# A helical minibinder against a hemerythrin-like protein

A small hydrophobic patch ringed by charges poses an awkward problem: a binder has to cover the nonpolar side chains without stranding their polar neighbours away from water. The site here, on a hemerythrin-like domain-containing protein from Actinoplanes, was of this kind, with helices presenting valine, isoleucine and leucine among acidic and basic residues.

Target sequence: MESTSSEYARFLAYGNQLIEVHIGLRDLLADLREGVVPAAELGAHCLAFCAAVTRHHTGEDTQVFPLLAARDPGLRSFLAGLEHDHRIIAGLLTRAGAVAAELRDGSTADGAARLRQELDVVAAVLETHFIGEEKRLVAVLNAIDPSVGLTALTDQAVEFR

Starting binder sequence: MTRAERELVRHLLELIERHLAFFAGEDEEEKASRRPNIGKIRSLQRLYAANFRVYNARARELQ

The two are predicted to dock like this:
């Protein structure tokens, strides 16, 4: 059942694959913040979310953004700004991950409240980052020939869908 | 607060300033469009408020 949904993402244009990854990340974050995840699993789910964001940004920094910068020098300043955002977000994820690891390991003193505080900061920053990235890059990515093989993006889009 | 934590907060505040400016520009652009999307405007305003709240809270940590 789920594998059928995952297969269609492979055929999307790259900008639409970016959107699918961002939807997946938004959904994971919403689940963490809205009480959908059972308390006993919250730490592990948060660590999985942090890893998923890190992998997304790593794929962008090492594969997607270099290709875009090579094709369109006019994007280089904007892309550098996104890479700077990624470094700050990584710091925020490290803070959230430390709290999540303590919570997973059985520390319960105010751990859920502390994690919520960290995730609220992540949510504010990450949503803005996604909106700006999508506005500027989706059309550019959709114009890229699929034979280029932006595998970091495709693989993660398939995983969510 | 450690030096590393202070540096992270400083960089975060700079990032949020850029994001607040981005939201203000998007809000202005949408309000000036031929057929403004009220839902989008409300979403931008909520995101602006959320980012501003984080900004103020974190700026107090540096004082």
């Amino acid at each position: 059942m789920e594998s059928t949904s995952s297969e269609y993402a492979r055929f999307l244009a790259y900008g639409n694959q970016l959107i699918e990854v961002h939807i997946g990340l938004r959904d994971l974050l919403a689940d963490l913040r809205e009480g959908v995840v059972p308390a006993a699993e919250l730490g592990a789910h948060c660590l999985a979310f942090c890893a998923a964001v890190t992998r997304h940004h790593t794929g962008e920094d090492t594969q997607v953004f270099p290709l875009l910068a090579a094709r369109d020098p006019g994007l280089r300043s904007f892309l550098a700004g996104l890479e700077h955002d990624h470094r700050i977000i990584a710091g925020l994820l490290t803070r959230a991950g430390a709290v999540a690891a303590e919570l997973r390991d059985g520390s319960t003193a105010d751990g859920a409240a502390r994690l919520r505080q960290e995730l609220d900061v992540v949510a504010a920053v990450l949503e803005t980052h996604f909106i700006g990235e999508e506005k500027r890059l989706v059309a550019v990515l959709n114009a890229i020939d699929p034979s280029v093989g932006l595998t970091a993006l495709t693989d993660q889009a398939v995983e969510f869908r | 607060m450690t030096r590393a934590e202070r540096e992270l907060v400083r960089h975060l505040l700079e990032l949020i300033e850029r994001h607040l400016a981005f939201f203000a520009g998007e809000d202005e652009e949408e309000k000036a469009s031929r057929r403004p999307n009220i839902g989008k405007i409300r979403s931008l305003q909520r995101l602006y408020a959320a980012n501003f709240r984080v900004y103020n809270a974190r700026a107090r940590e540096l004082q």

All structures were computed, and each change in binding reflected how a structure prediction model rated the interface, with nothing measured. Each mutant was made from the best design so far, the template, and compared with it. The binder had 63 residues, so every higher number below belongs to the target.

## The hydrophobic patch and its surroundings

V54A shortened a valine on the binder's second helix that rested against the target's Val121. Predicted affinity decreased sharply, and the mutant could not be placed on the target with confidence. Alanine was probably too short to maintain this hydrophobic contact.

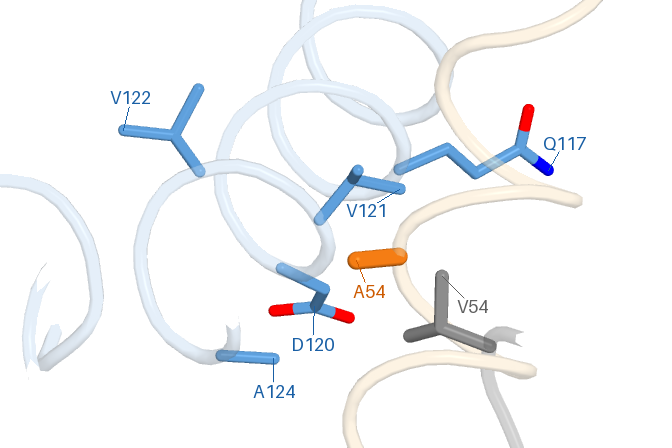
V54A laid onto the template's pose near Val121 and Ala124, with the old side chain gray, the new one orange and target residues blue. Throughout, dashed lines are the polar contacts of just the one model drawn; only those that persist from model to model count as bonds in the text.

L20K put a charge on the first helix, where Leu20 had no consistent contact with the target. The mutation was computed to be strongly unfavorable, leaving no reliable binding mode. Interface contacts did not explain this, though the leucine may have supported the binder's own fold.

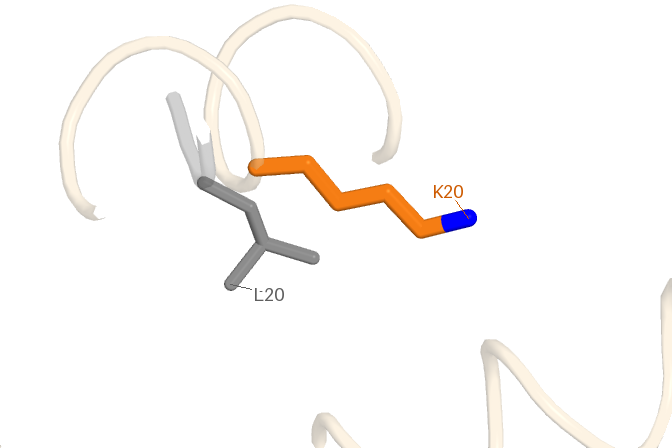
L20K laid onto the template's pose, with no target residue close enough to draw.

H11A trimmed a histidine that lay against the target's Ile88. Predicted binding was improved, and this mutant became the template. Ala11 still touched Ile88, although the binder's Leu47 lost its contact with Glu127 and Arg58 its salt bridge to Glu118. Alanine may have steadied the helix while removing a polar ring from a nonpolar contact.

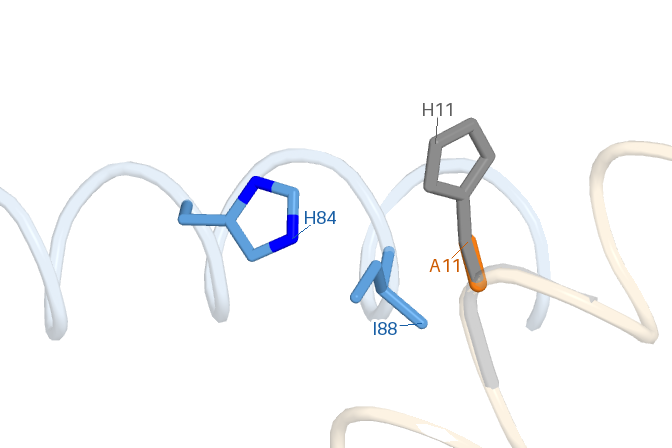
H11A beside the target's His84 and Ile88.

I16R replaced an isoleucine that only grazed the target's Val125. Predicted binding was greatly reduced, and no convincing complex emerged. Arginine probably brought a bulky, charged group too close to the hydrophobic patch.

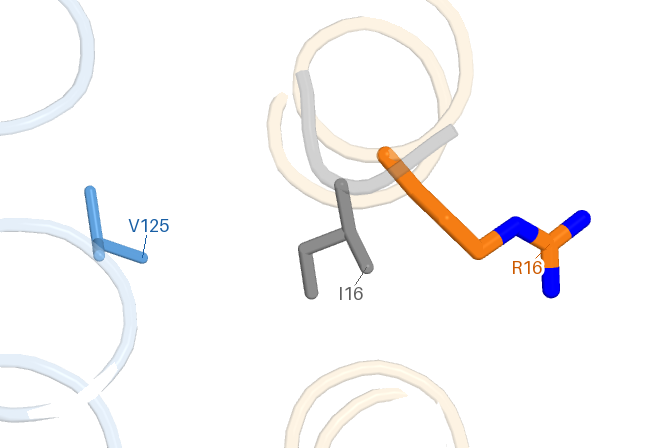
I16R near the target's Val125.

F22Y added a hydroxyl to the ring that covered the target's Ile131 and Gly132. Predicted affinity decreased. Tyr22 merely brushed Ile131 and Lys135, and that lysine lost its packing with the binder's Glu26 and its salt bridge with Glu29. Glycine lets a ring approach a helix closely, and such a fit may have left no room for a hydroxyl.

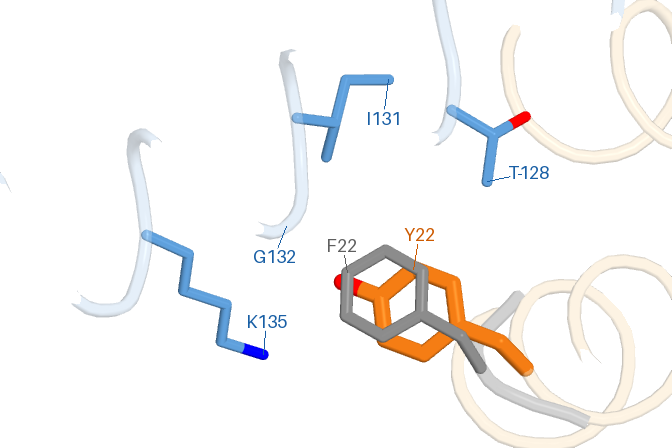
F22Y with the target's Thr128, Ile131, Gly132 and Lys135.

N51V changed a second-helix asparagine that sat against the target's Ala124 and hydrogen-bonded to its backbone and to Thr128. The result was a large decrease in predicted affinity, with no dependable pose. The lost hydrogen bonds or valine's branching close to the backbone could have been responsible, and this mutant alone could not separate the two.

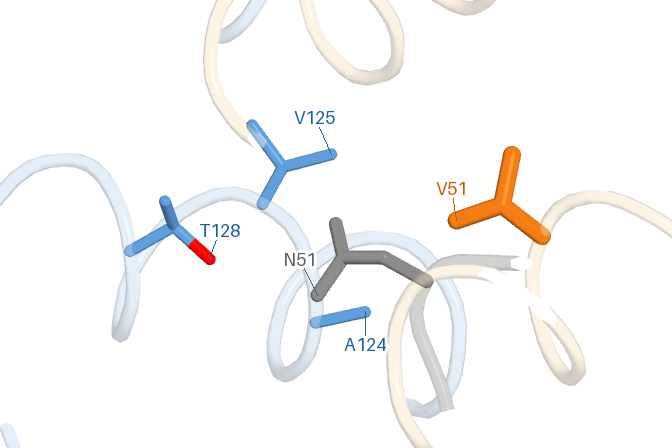
N51V laid onto the template's pose beside the target's Ala124, Val125 and Thr128.

L15A cut back a leucine that spanned the target's Asp85, Ile88 and Val125. It was computed to be highly unfavorable, and the binder no longer docked with confidence. Alanine likely left a cavity in the middle of the interface.

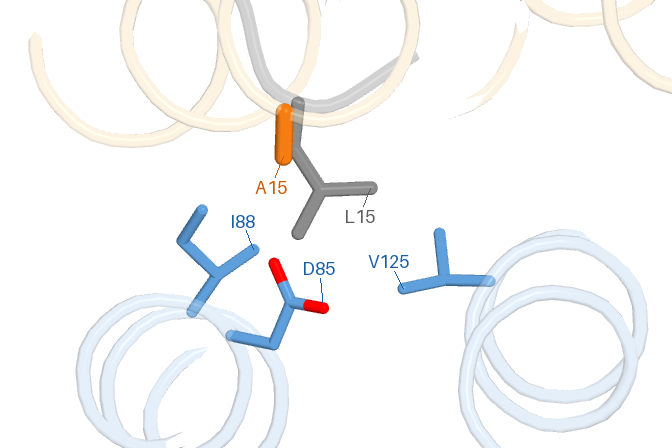
L15A among the target's Asp85, Ile88 and Val125.

## The ends of the binding face

E26D shortened a glutamate that both lay along the target's Lys135 and formed a salt bridge with it. Predicted binding was much reduced, with no trustworthy model of the complex. Since the charge was conserved, the likely causes were aspartate's shorter reach and its weaker preference for helices.

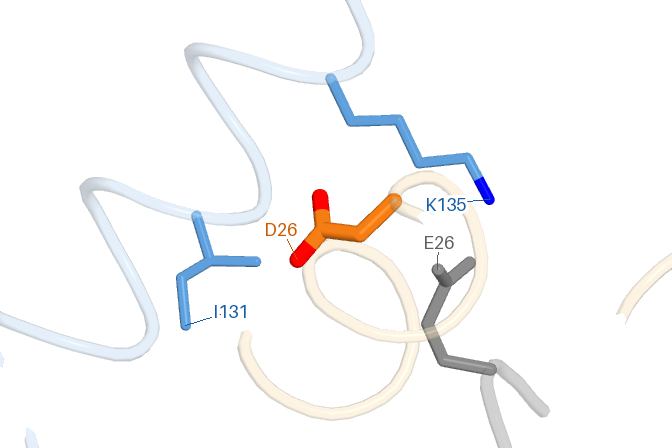
E26D laid onto the template's pose near the target's Ile131 and Lys135.

F22L exchanged the ring over the target's Ile131 and Gly132 for an aliphatic side chain. Predicted affinity decreased steeply, and the binder's placement became uncertain. Together with the tyrosine mutant, this suggested that the surface suited a flat, wholly nonpolar ring.

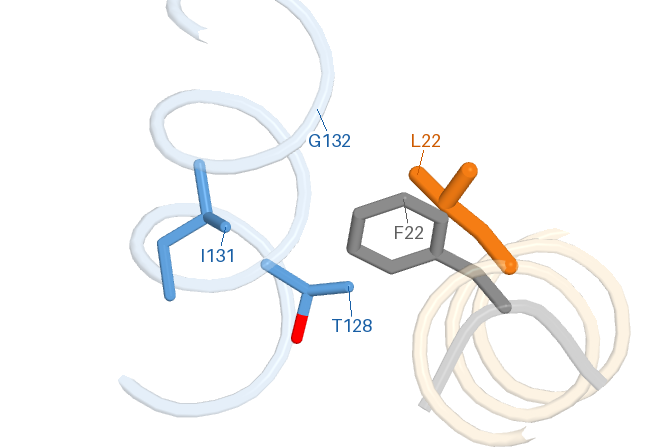
F22L laid onto the template's pose by the target's Thr128, Ile131 and Gly132.

A11V enlarged the alanine facing the target's Ile88. The change was computed to be very unfavorable and gave no well-defined complex. Size alone seemed a poor explanation, since the larger histidine had been tolerated. Valine branches at its beta carbon, which may have strained the helix or crowded Ile88.

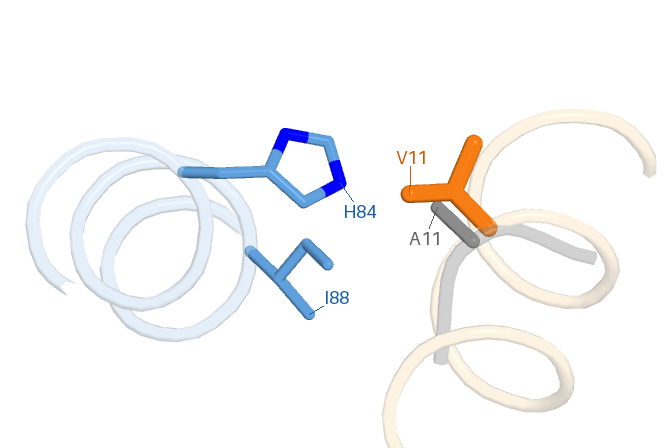
A11V next to the target's His84 and Ile88.

R58L replaced a second-helix arginine that, in this template, only skimmed the target's Gln117 and Val121. Predicted affinity increased greatly, and the mutation was carried forward with H11A. Leu58 settled onto Val121, and new binder-to-target contacts joined Ile16 to Val125, Phe23 to Ile131 and Val54 to Ala124. In exchange, Leu12 left Val121, Leu15 left Val125, and His19 lost its hydrogen bond to Asp85. Leucine probably suited the valine better, and it also removed a positive charge that had lain near the target's Arg95 in the starting design.

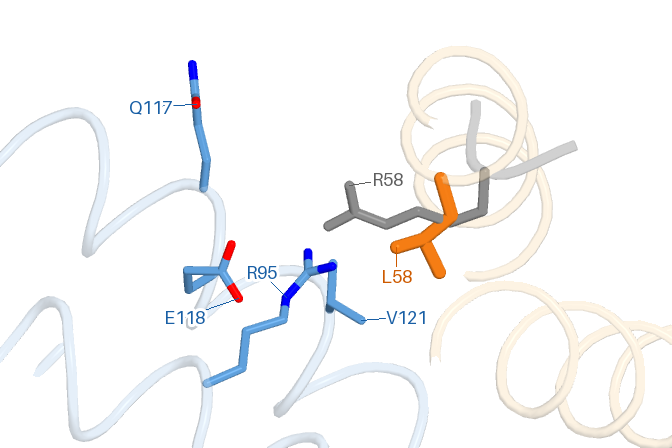
R58L with the target's Arg95, Gln117, Glu118 and Val121.

## The flanks at the target's Asp85 and Thr128

R18Y put an aromatic ring in place of the arginine that formed a salt bridge with the target's Asp85. Predicted binding was reduced. Tyr18 found no lasting partner, and the binder's Leu15, His19 and Phe22 lost touch with Asp85, Val125 and Ile131, respectively. The charge pair had probably helped seat the first helix.

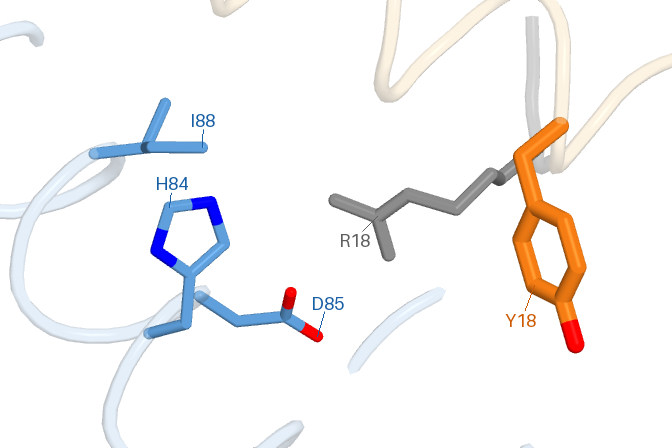
R18Y near the target's His84, Asp85 and Ile88.

F23V shrank a side chain that leaned on the target's Thr128 and Ile131. This was computed to be favorable, and the mutant became the new template. Val23 scarcely reached Thr128, but the binder's Leu15 regained Val125, His19 met His129 and Phe22 picked up Thr128. Removing the bulky ring may have let the rest of the helix sit closer.

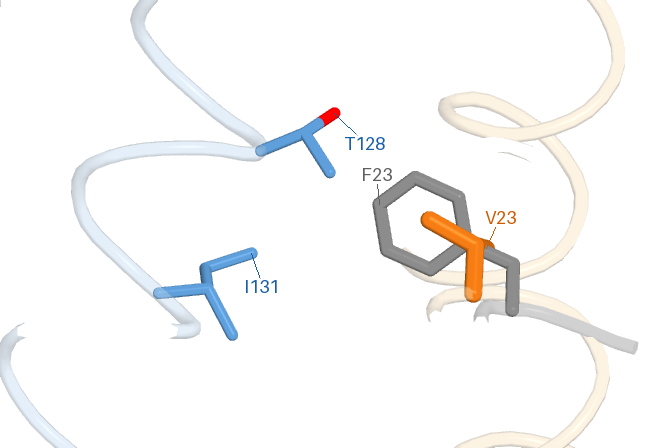
F23V beside the target's Thr128 and Ile131.

N51L replaced the asparagine that now touched the target's Ala124 and hydrogen-bonded to Thr128. Predicted binding was essentially unchanged, so the template kept Asn51. Leu51 held the Ala124 contact and Leu47 joined it there, while Val54 lost Ala124 and Leu15 lost Val125. The hydrogen bond thus appeared dispensable, pointing to shape as valine's problem, although valine had been tested on an earlier template.

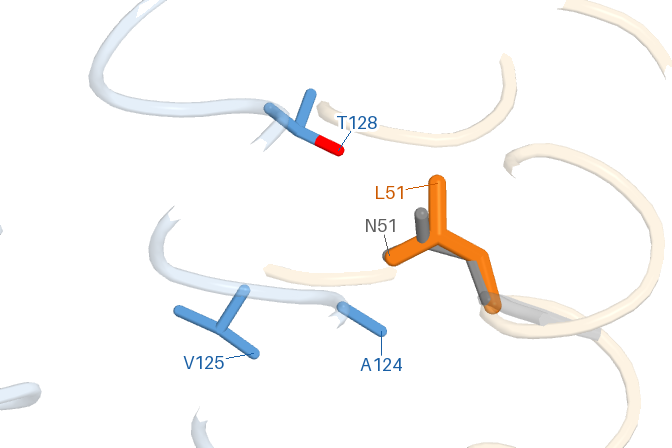
N51L with the target's Ala124, Val125 and Thr128.

## Along the binder's first helix

L8M substituted a longer, more flexible chain for the leucine lying on the target's Gly91 and Arg95. Predicted affinity stayed about level, and the mutation was not kept. Met8 retained Gly91 and traded Arg95 for Ile88, while Leu15 again lost Val125 and Val54 lost Ala124. This peripheral position seemed to accept either nonpolar shape.

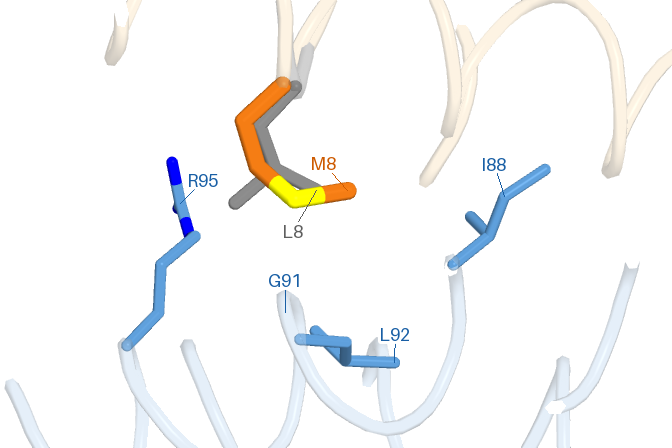
L8M among the target's Ile88, Gly91, Leu92 and Arg95.

H19N put a small amide where histidine contacted the target's Val125, Thr128 and His129. The mutation was computed to be roughly neutral, leaving the template as it was. Asn19 touched only Thr128, and the binder's Val54 slipped off Ala124. The ring's extra contacts apparently contributed little.

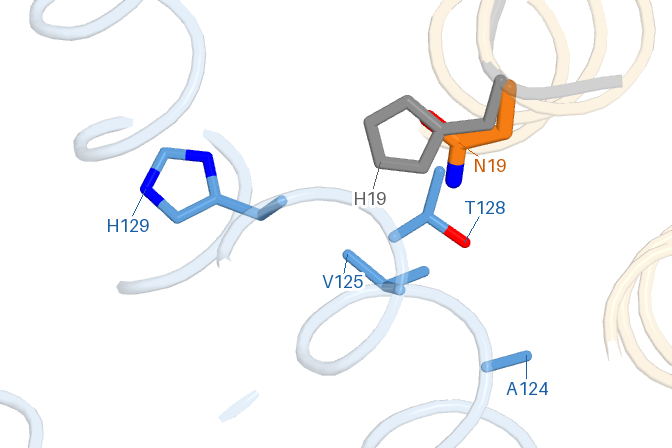
H19N near the target's Val125, Thr128 and His129.

L15F enlarged the leucine nestled among the target's Asp85, Ile88 and Val125. Predicted binding was severely reduced. Phe15 kept those partners and also reached Ile89, while the binder's Val54 lost Asp120, so the contacts hardly explained so large an effect. Given the alanine result, this spot probably matched leucine's size, and a ring may have wedged the binder outward.

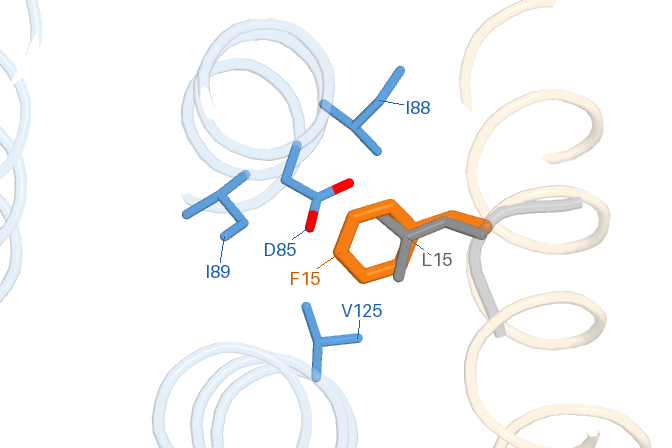
L15F with the target's Asp85, Ile88, Ile89 and Val125.

## The whole interface

The best design carried H11A, F23V and R58L. Its interface was modelled with confidence, and its predicted binding was greatly improved over the start.

Final sequence: MTRAERELVRALLELIERHLAFVAGEDEEEKASRRPNIGKIRSLQRLYAANFRVYNALARELQ

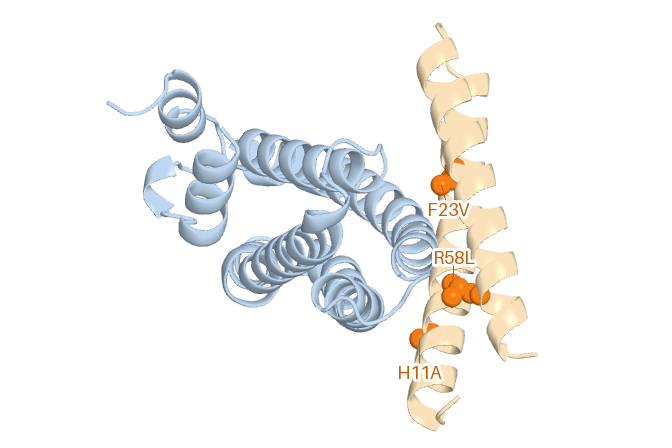
The final complex, with the target pale blue, the binder pale orange and the side chains that differ from the start as orange spheres.

The predictions favored a closely fitted nonpolar core on the binder: Leu15 between the target's Ile88 and Val125, Phe22 over Ile131 and Gly132, and Val54 on Val121. They preferred alanine at position 11, valine over phenylalanine at 23, and leucine over arginine at 58, although Leu58 was not a steady contact in the final model. At the rim they favored long, complementary charges, with Arg18 meeting the target's Asp85 and Glu26 meeting Lys135. The binder's Glu29 and Glu61 also paired with Lys135 and Arg95, but were never varied.

Positions 8, 19 and 51 allowed some freedom, accepting methionine, asparagine and leucine, respectively. The predictions argued against positive charges at 16 and 20, valine at 11 and 51, shorter side chains at 26 and 54, tyrosine at 18, tyrosine or leucine at 22, and a side chain much smaller or larger than leucine at 15.